The binder covers a mixed surface on a bacterial ABM domain-containing protein, where helices bearing acidic and aromatic side chains meet a stretch of β-sheet.

Target sequence: MEQSNDEIWVTRVVRHKARAGREDRFLEMMQEVAEVWKKHVPEISVRRFRSATAERGVFIALVTFRAENLHHFYEWSGAALEKEWGKAETEQYLDEYYGCLEESQQIAVVTETP

The starting design is a helical minibinder of 85 residues: MTLDEAIEELTEIIREEAEKEKKLTPEEIKARLKAMIELLQKADAEQKNKLRKALKILAEQNPDTVEKNKELINLKDEVNQFLPS

Predicted starting complex, target first:
């Protein structure tokens, strides 16, 4: 992850709890979003995890980018989806995405300690 | 008032202002963003999606003000921190 001594990287820690019965569909959607971001916003790195011990249907995403891009992330992530699918289809997709979830939240924003 | 009722009230206000092409002052936009932040602290995923749509409408209706005012940019970023994707 580190590129040089002077670069600072930020990781958003995002927890999702999928609704019962929607876990597999949500996992697919997480993968699809990550692929769209990889294609259009290579500045964003995503690692995706399924809980090994916690509640069924809990997923963690670690979304990492340079600290200088923190304020731009929200524009870039949404724009990537609209570039790939168009505005109307992106809204339909996001309705399904959030519809798969019971909970979704950023639980931390962290940077590497020295 | 329930959380659902509060969210519906705020989102309806924002939709109506956009339908009327009402230009909001920076203070009015600030009030809308602060209200969203308060509601988002308690919101589930479906409620967050409703507020995501409302934020998009607010920003599209008031682009010059939201994009050029440092305080409003910061508040918009704070709203977005609650809207993970």
């Amino acid at each position: 992850m580190e590129q040089s001594n002077d670069e600072i990287w930020v990781t958003r820690v995002v927890r999702h709890k999928a609704r019962a019965g929607r876990e597999d569909r949500f996992l697919e959607m997480m993968q699809e979003v990550a692929e769209v971001w990889k294609k259009h916003v290579p500045e964003i790195s995503v690692r995706r995890f399924r809980s090994a011990t916690a509640e069924r249907g809990v997923f963690i995403a670690l979304v990492t980018f340079r600290a200088e891009n923190l304020h731009h992330f929200y524009e870039w992530s949404g724009a990537a989806l609209e570039k790939e699918w168009g505005k109307a289809e992106t809204e339909q997709y996001l309705d399904e995405y959030y519809g798969c979830l019971e909970e979704s939240q950023q639980i931390a924003v962290v940077t590497e300690t020295p | 008032m329930t959380l659902d009722e509060a969210i519906e009230e705020l989102t309806e206000i924002i939709r109506e202002e956009a339908e009327k092409e009402k230009k909001l002052t920076p203070e009015e936009i600030k009030a809308r963003l602060k209200a969203m932040i308060e509601l988002l602290q308690k919101a589930d995923a479906e409620q967050k999606n409703k507020l995501r749509k409302a934020l998009k409408i607010l920003a599209e209706q008031n682009p010059d003000t939201v994009e050029k005012n440092k305080e409003l940019i910061n508040l918009k970023d704070e709203v977005n921190q609650f809207l993970p994707s």

All structures and binding outcomes here are computational predictions, not measured in an experiment. Every mutation is in the binder and is made on the working design, the best so far.

## Mutant 1

If proline in place of Glu67, aspartate in place of Asn80 and alanine in place of Pro84 are tested, they should come out behind the starting design. Position 67 makes no steady contact, and position 80 stays against target Tyr74. Ala84 gives up proline's contacts with target Val14 and Tyr98, a plausible cost despite a new backbone hydrogen bond to target Ser104.

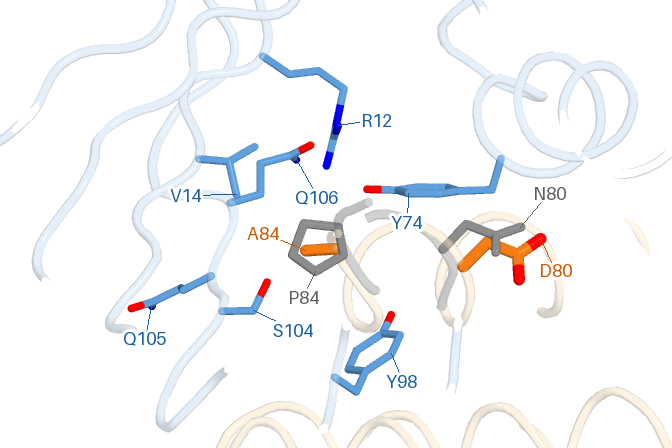
Alanine in place of Pro84 and aspartate in place of Asn80 near target Val14, Tyr74 and Ser104, with old side chains gray, new ones orange and target residues blue. The close-ups each come from a single predicted structure, whose polar contacts are dashed; a bond that most other predictions lack is treated as absent in the text.

## Mutant 2

Under isoleucine in place of Asn49 and asparagine in place of Lys53, predicted affinity goes down sharply. Both original residues reach from helix 3 to target Asp95, Asn49 by a hydrogen bond and Lys53 by a salt bridge. The mutant cannot be placed reliably on the target, which suggests that this polar pairing helps position the binder.

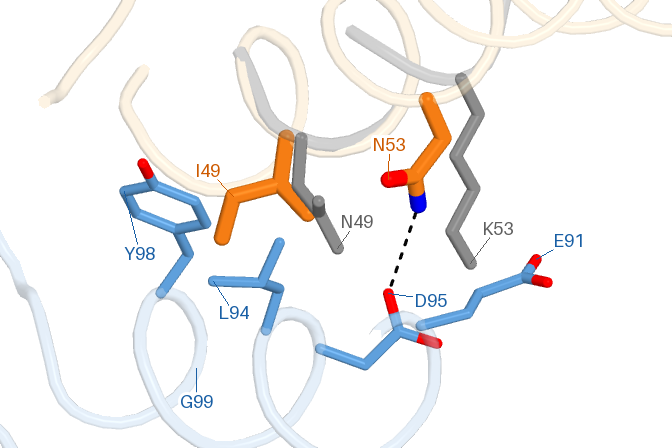
Isoleucine in place of Asn49 and asparagine in place of Lys53, near target Asp95 and Tyr98.

## Mutant 3

Glutamate in place of Asp44 with leucine in place of Asp77 is likely a setback. Position 44 only grazes target Glu102 either way. Leu77 rests against target Leu70 and His71 but cannot keep aspartate's hydrogen bond to the histidine, a loss that may outweigh the contacts gained elsewhere.

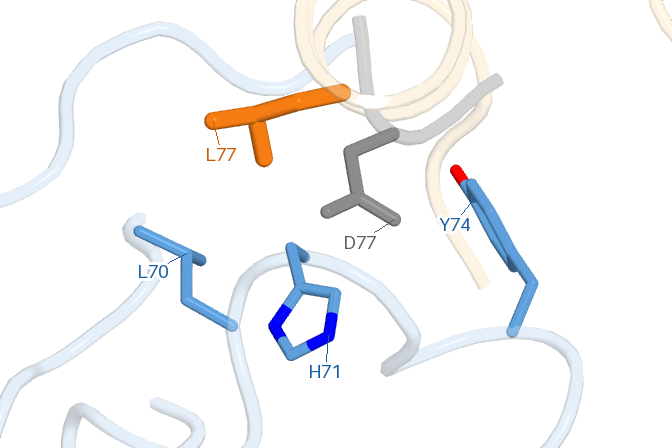
Leucine in place of Asp77, near target Leu70 and His71.

## Mutant 4

With glutamate in place of Arg52, serine in place of Lys53 and tryptophan in place of Leu83, the modelled complex seems far more loosely bound. No reliable binding arrangement emerges. Arg52 and Lys53 normally form salt bridges to target Glu91 and Asp95, so charge mismatch is a likely cause, though the bulky tryptophan may contribute.

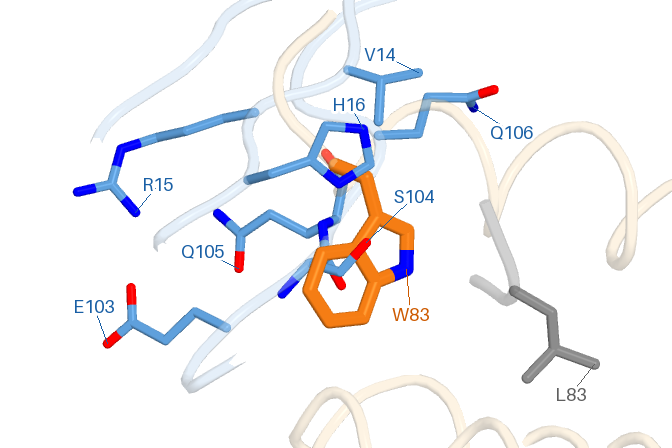
Tryptophan in place of Leu83, overlaid on the working design's pose near target Val14, His16 and Gln105.

## Mutant 5

The form with alanine in place of Glu9, alanine in place of Pro63 and isoleucine in place of Ser85 is predicted to perform better than the working design. Positions 9 and 63 have no steady target contact. Where the terminal serine only brushes the surface, Ile85 settles against target Val33, Leu94 and Tyr97. Covering this hydrophobic patch is the likeliest explanation, although the isoleucine is not tested alone. All three mutations are carried forward.

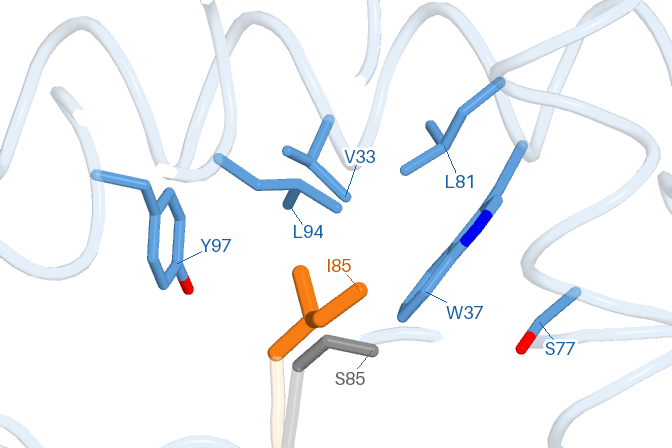
Isoleucine in place of Ser85, near target Val33, Leu94 and Tyr97.

## Mutant 6

If proline in place of Lys70 and proline in place of Ile85 are tested, they should come out level with the working design. Position 70 stays off the interface. Pro85 keeps isoleucine's partners and adds target Trp37, suggesting that another compact nonpolar residue can serve here. Neither mutation is kept.

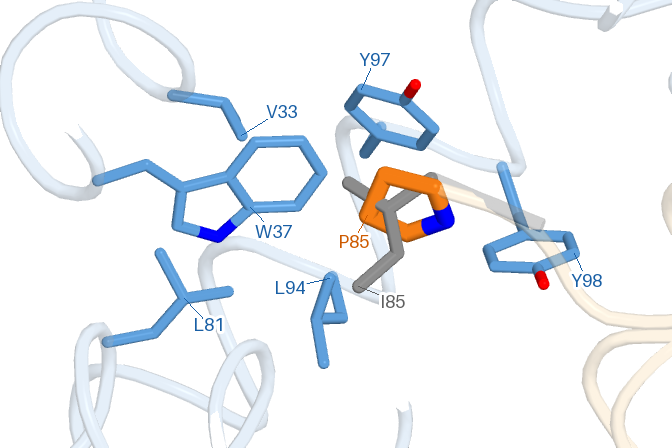
Proline in place of Ile85, near target Val33, Trp37 and Tyr97.

## Mutant 7

Under glutamate in place of Asn49, histidine in place of Lys53 and histidine in place of Gln81, computed affinity falls steeply. The model finds no dependable placement. Gln81 has little contact to lose, so suspicion falls on the region around target Asp95, which loses its lysine partner and would face another acid.

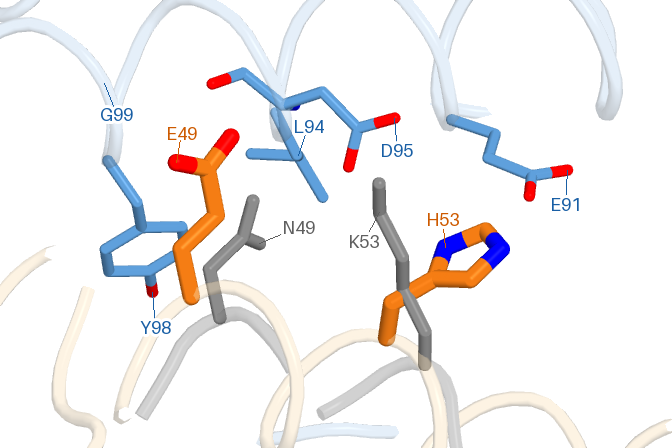
Glutamate in place of Asn49 and histidine in place of Lys53, near target Glu91 and Asp95.

## Mutant 8

Combining histidine in place of Lys53, leucine in place of Asp77 and phenylalanine in place of Leu83 is likely a large setback. Leu77 adds contact with target Leu70, and Phe83 simply keeps a backbone hydrogen bond to target Tyr98. Histidine, mostly uncharged at neutral pH, turns the salt bridge with target Asp95 into a hydrogen bond, which may explain part of the loss.

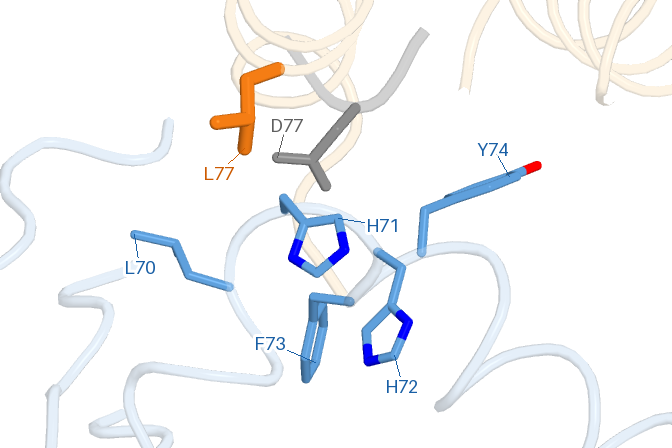
Leucine in place of Asp77, near target Leu70, His71 and Tyr74.

## Mutant 9

With asparagine in place of Asp44, lysine in place of Asn80 and phenylalanine in place of Leu83, the predicted complex seems more loosely bound. Contacts at these positions hardly change. The cost may be indirect: binder Lys56 loses its salt bridge to target Glu91, and binder Asp77 comes close to the like-charged target Glu75.

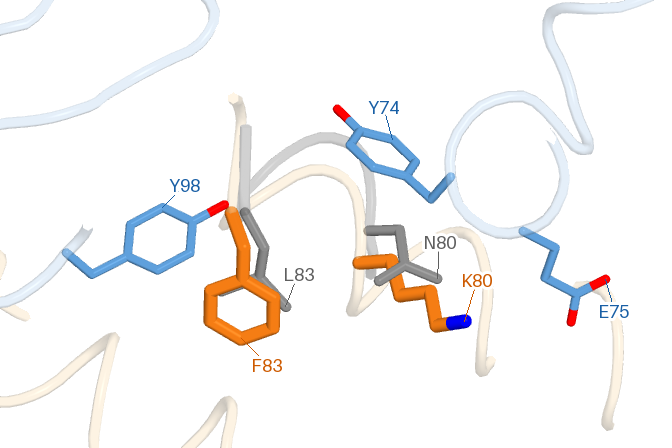
Lysine in place of Asn80 and phenylalanine in place of Leu83, near target Tyr74 and Tyr98.

## Mutant 10

The form with phenylalanine in place of Lys48 and glutamate in place of Asp77 is expected to perform far worse than the working design. Glu77 still lies against target His71. Phe48 touches target Ser104 but cannot donate lysine's hydrogen bond to its backbone. Other contacts with the sheet also lapse, so the lysine may help hold the binder along this strand.

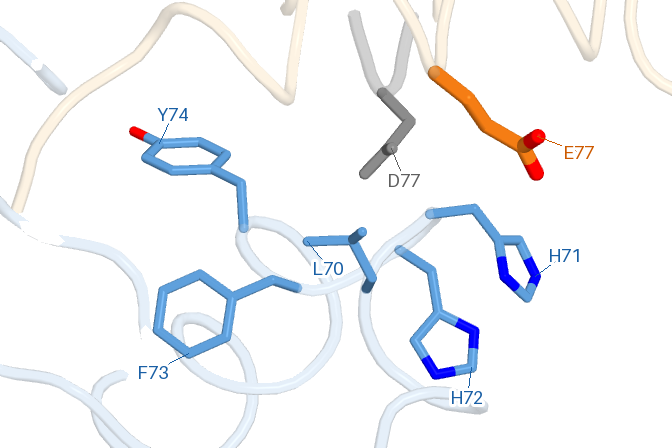
Glutamate in place of Asp77, near target His71 and Tyr74.

## Mutant 11

If methionine in place of Arg52 and threonine in place of Asn80 are tested, they should come out far behind the working design. Position 80 remains against target Tyr74. Met52 also turns to that ring, abandoning arginine's salt bridges with target Glu91 and Asp95. A long side chain without the charge appears insufficient.

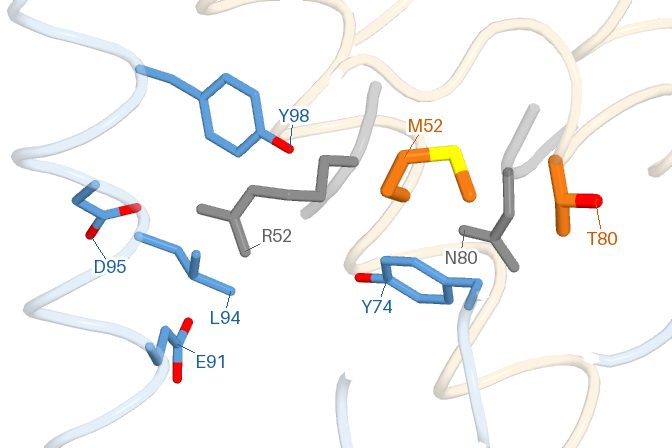
Methionine in place of Arg52 and threonine in place of Asn80, near target Tyr74, Glu91 and Asp95.

## Mutant 12

Under tryptophan in place of Asn80, tryptophan in place of Pro84 and phenylalanine in place of Ile85, predicted affinity goes down. Trp80 finds no new partner, and Trp84 loses proline's seat on target Val14, Ser104 and Gln105. Phe85 trades target Val33 and Tyr97 for target Leu81. The larger rings seem to fit the binder's tail less well to this surface.

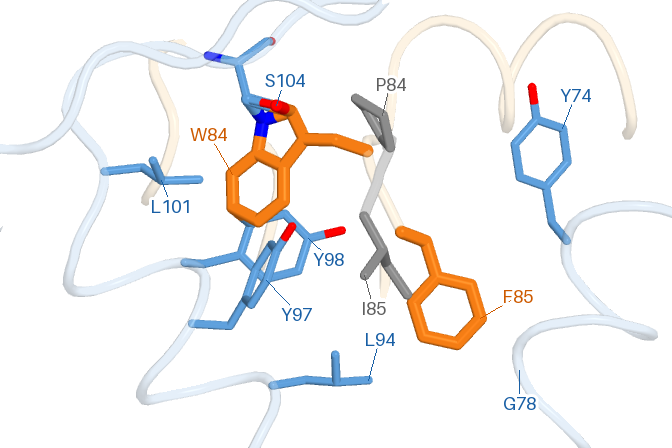
Phenylalanine in place of Ile85 and tryptophan in place of Pro84, near target Leu94, Tyr97 and Tyr98.

## Mutant 13

Proline in place of Ala45 with valine in place of Leu83 is likely an improvement. Pro45 forfeits alanine's backbone hydrogen bond to target Glu102, but keeps the packing along target Leu101 to Glu103 and extends it to target Tyr98 and Ser104. Val83 retains its backbone hydrogen bond to that tyrosine and now also nestles against it.

Closer packing around the tyrosine may explain the gain, though neither mutation can be credited alone. Binder Asp77 also regains its hydrogen bond to target His71. Both mutations join the working design.

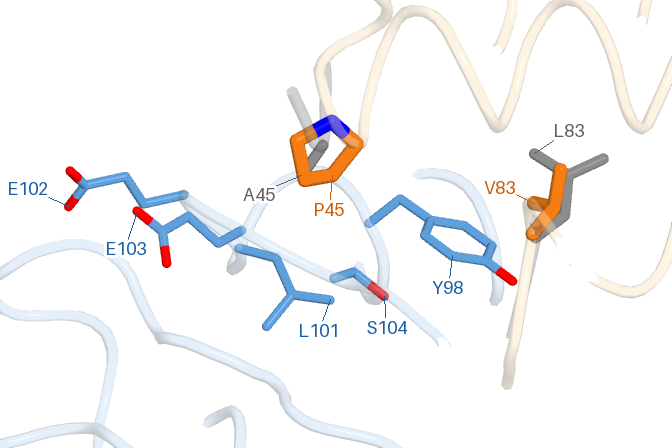
Proline in place of Ala45 and valine in place of Leu83, near target Tyr98 and Leu101 to Ser104.

## Mutant 14

With serine in place of Arg52 and tyrosine in place of Lys76, the modelled complex seems much more loosely bound. The short Ser52 hydrogen-bonds to target Tyr74 instead of pairing with target Glu91. Tyr76 replaces a salt bridge to target Glu75 with a hydrogen bond and packing. These neutral contacts appear to be poor substitutes for charge pairs.

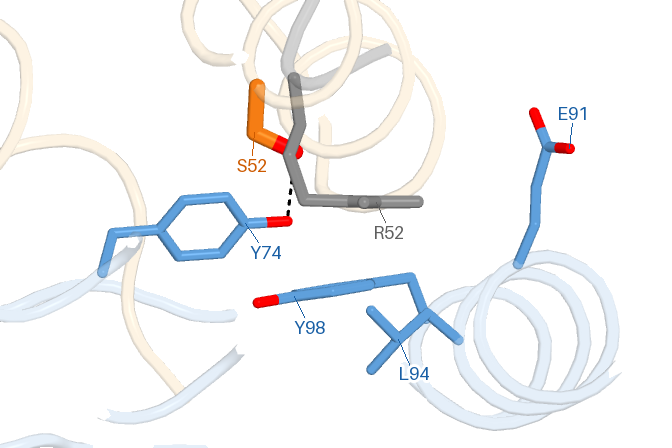
Serine in place of Arg52, near target Tyr74 and Glu91.

## Mutant 15

The form with valine in place of Pro45, histidine in place of Lys56 and asparagine in place of Lys76 is predicted to perform far worse than the working design. Val45 keeps most of proline's packing, losing target Ser104. The greater cost is probably electrostatic: the lysines' salt bridges to target Glu82 and Glu75 become hydrogen bonds, and the link from position 56 to target Glu91 disappears.

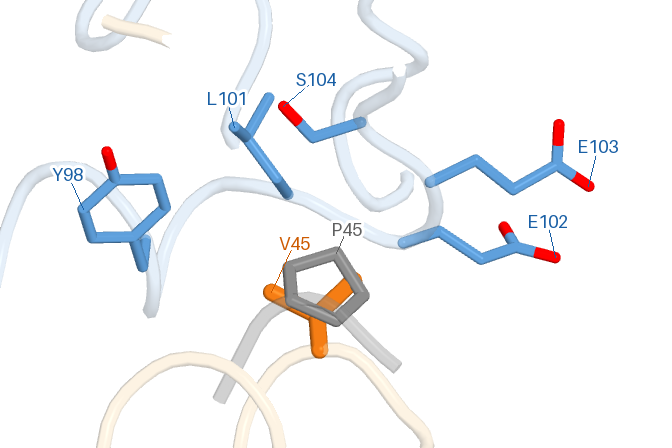
Valine in place of Pro45, near target Tyr98 and Leu101 to Ser104.

## Mutant 16

If lysine in place of Arg52 and glutamate in place of Ile85 are tested, they should fall far behind the working design. Lys52 keeps the charge yet loses the salt bridge to target Glu91, hinting that arginine's reach or shape matters. Glu85 makes backbone hydrogen bonds but gives up the hydrophobic packing against target Val33, Trp37 and Tyr97. Either loss could dominate.

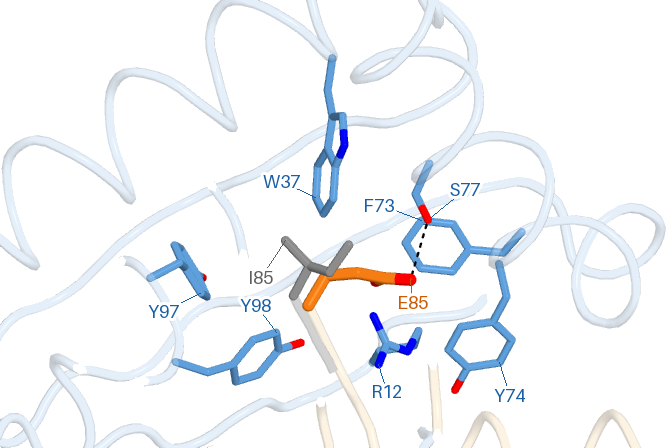
Glutamate in place of Ile85, near target Trp37, Tyr97 and Tyr98.

## Mutant 17

Under phenylalanine in place of Asn80 and isoleucine in place of Gln81, computed affinity drops sharply. Phe80 stays against target Tyr74 while Ile81 largely withdraws from it, and binder Val83 loses its backbone hydrogen bond to target Tyr98. These modest changes do not fully explain so large a fall.

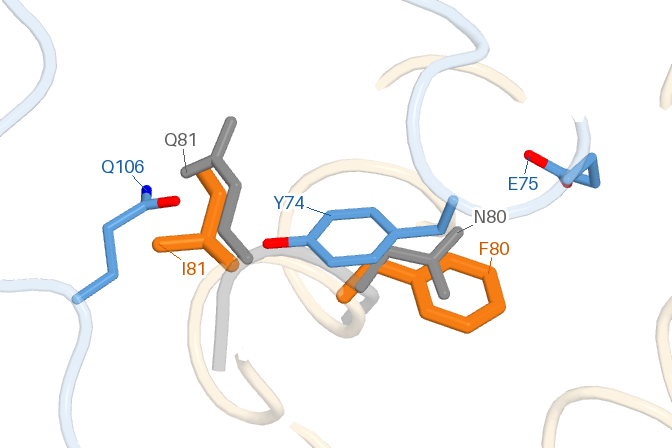
Isoleucine in place of Gln81 and phenylalanine in place of Asn80, near target Tyr74 and Gln106.

## Mutant 18

Combining tyrosine in place of Asn49, serine in place of Pro84 and tryptophan in place of Ile85 is likely a major setback. Trp85 spreads widely over the hydrophobic patch. However, Tyr49 loses the hydrogen bond to target Asp95, Ser84 leaves target Val14, and binder Arg52 and Lys56 both part from target Glu91. More contact at the tail apparently cannot repay those losses.

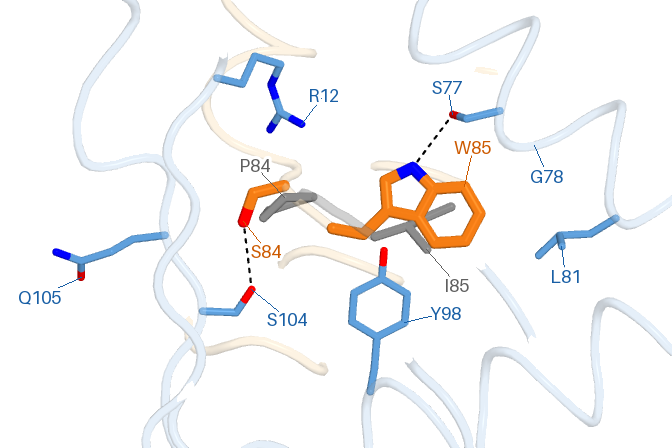
Tryptophan in place of Ile85 and serine in place of Pro84, near target Leu81, Tyr98 and Ser104.

## Mutant 19

With histidine in place of Lys53 and aspartate in place of Glu60, the predicted complex seems more loosely bound. His53 exchanges the salt bridge to target Asp95 for a hydrogen bond and packing with target Glu91. Position 60 has no steady contact before or after, making the lost lysine the more probable cause.

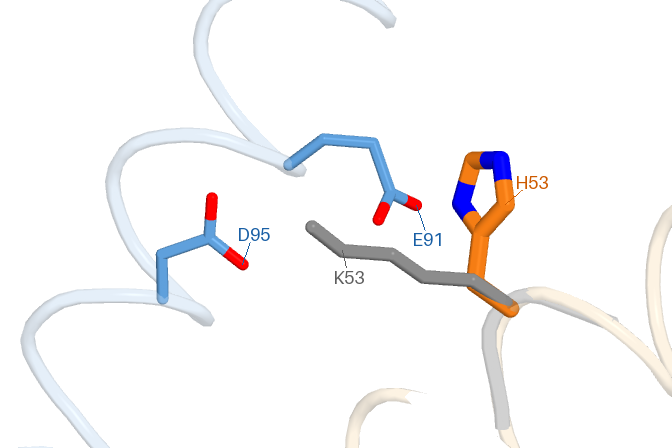
Histidine in place of Lys53, near target Glu91 and Asp95.

## The resulting design

The best design is mutant 13, which is predicted to bind far better than the start. It carries Ala9, Ala63 and Ile85 from mutant 5, together with Pro45 and Val83.

Final sequence: MTLDEAIEALTEIIREEAEKEKKLTPEEIKARLKAMIELLQKADPEQKNKLRKALKILAEQNADTVEKNKELINLKDEVNQFVPI

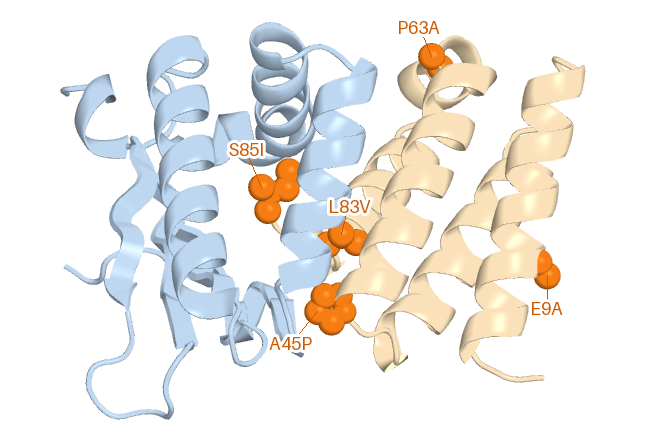
The final complex, with the target pale blue, the binder pale orange and side chains that differ from the start as orange spheres.

## What the target wants

Every mutant combines mutations, so preferences at single positions are inferences. The predictions most consistently favor positive charge facing the target's acidic helices: binder Arg52 for target Glu91, Lys53 for target Asp95, Lys56 for target Glu82 and Glu91, and Lys76 for target Glu75. They also favor keeping the hydrogen bonds from binder Lys48, Asn49 and Asp77 to the target's Ser104 backbone, Asp95 and His71, respectively.

Around these, the predictions favor compact nonpolar residues: Pro45 and Val83 against target Tyr98, Pro84 on the sheet, and isoleucine or proline at binder position 85 against target Val33, Trp37 and Tyr97. No replacement tried shows an advantage over binder Asn80 and Gln81 beside target Tyr74.

The models argue against neutralizing or reversing the interface charges on helix 3, putting an acid at binder position 49 or 85, and loading the tail with large aromatic rings, even when these touch more of the target.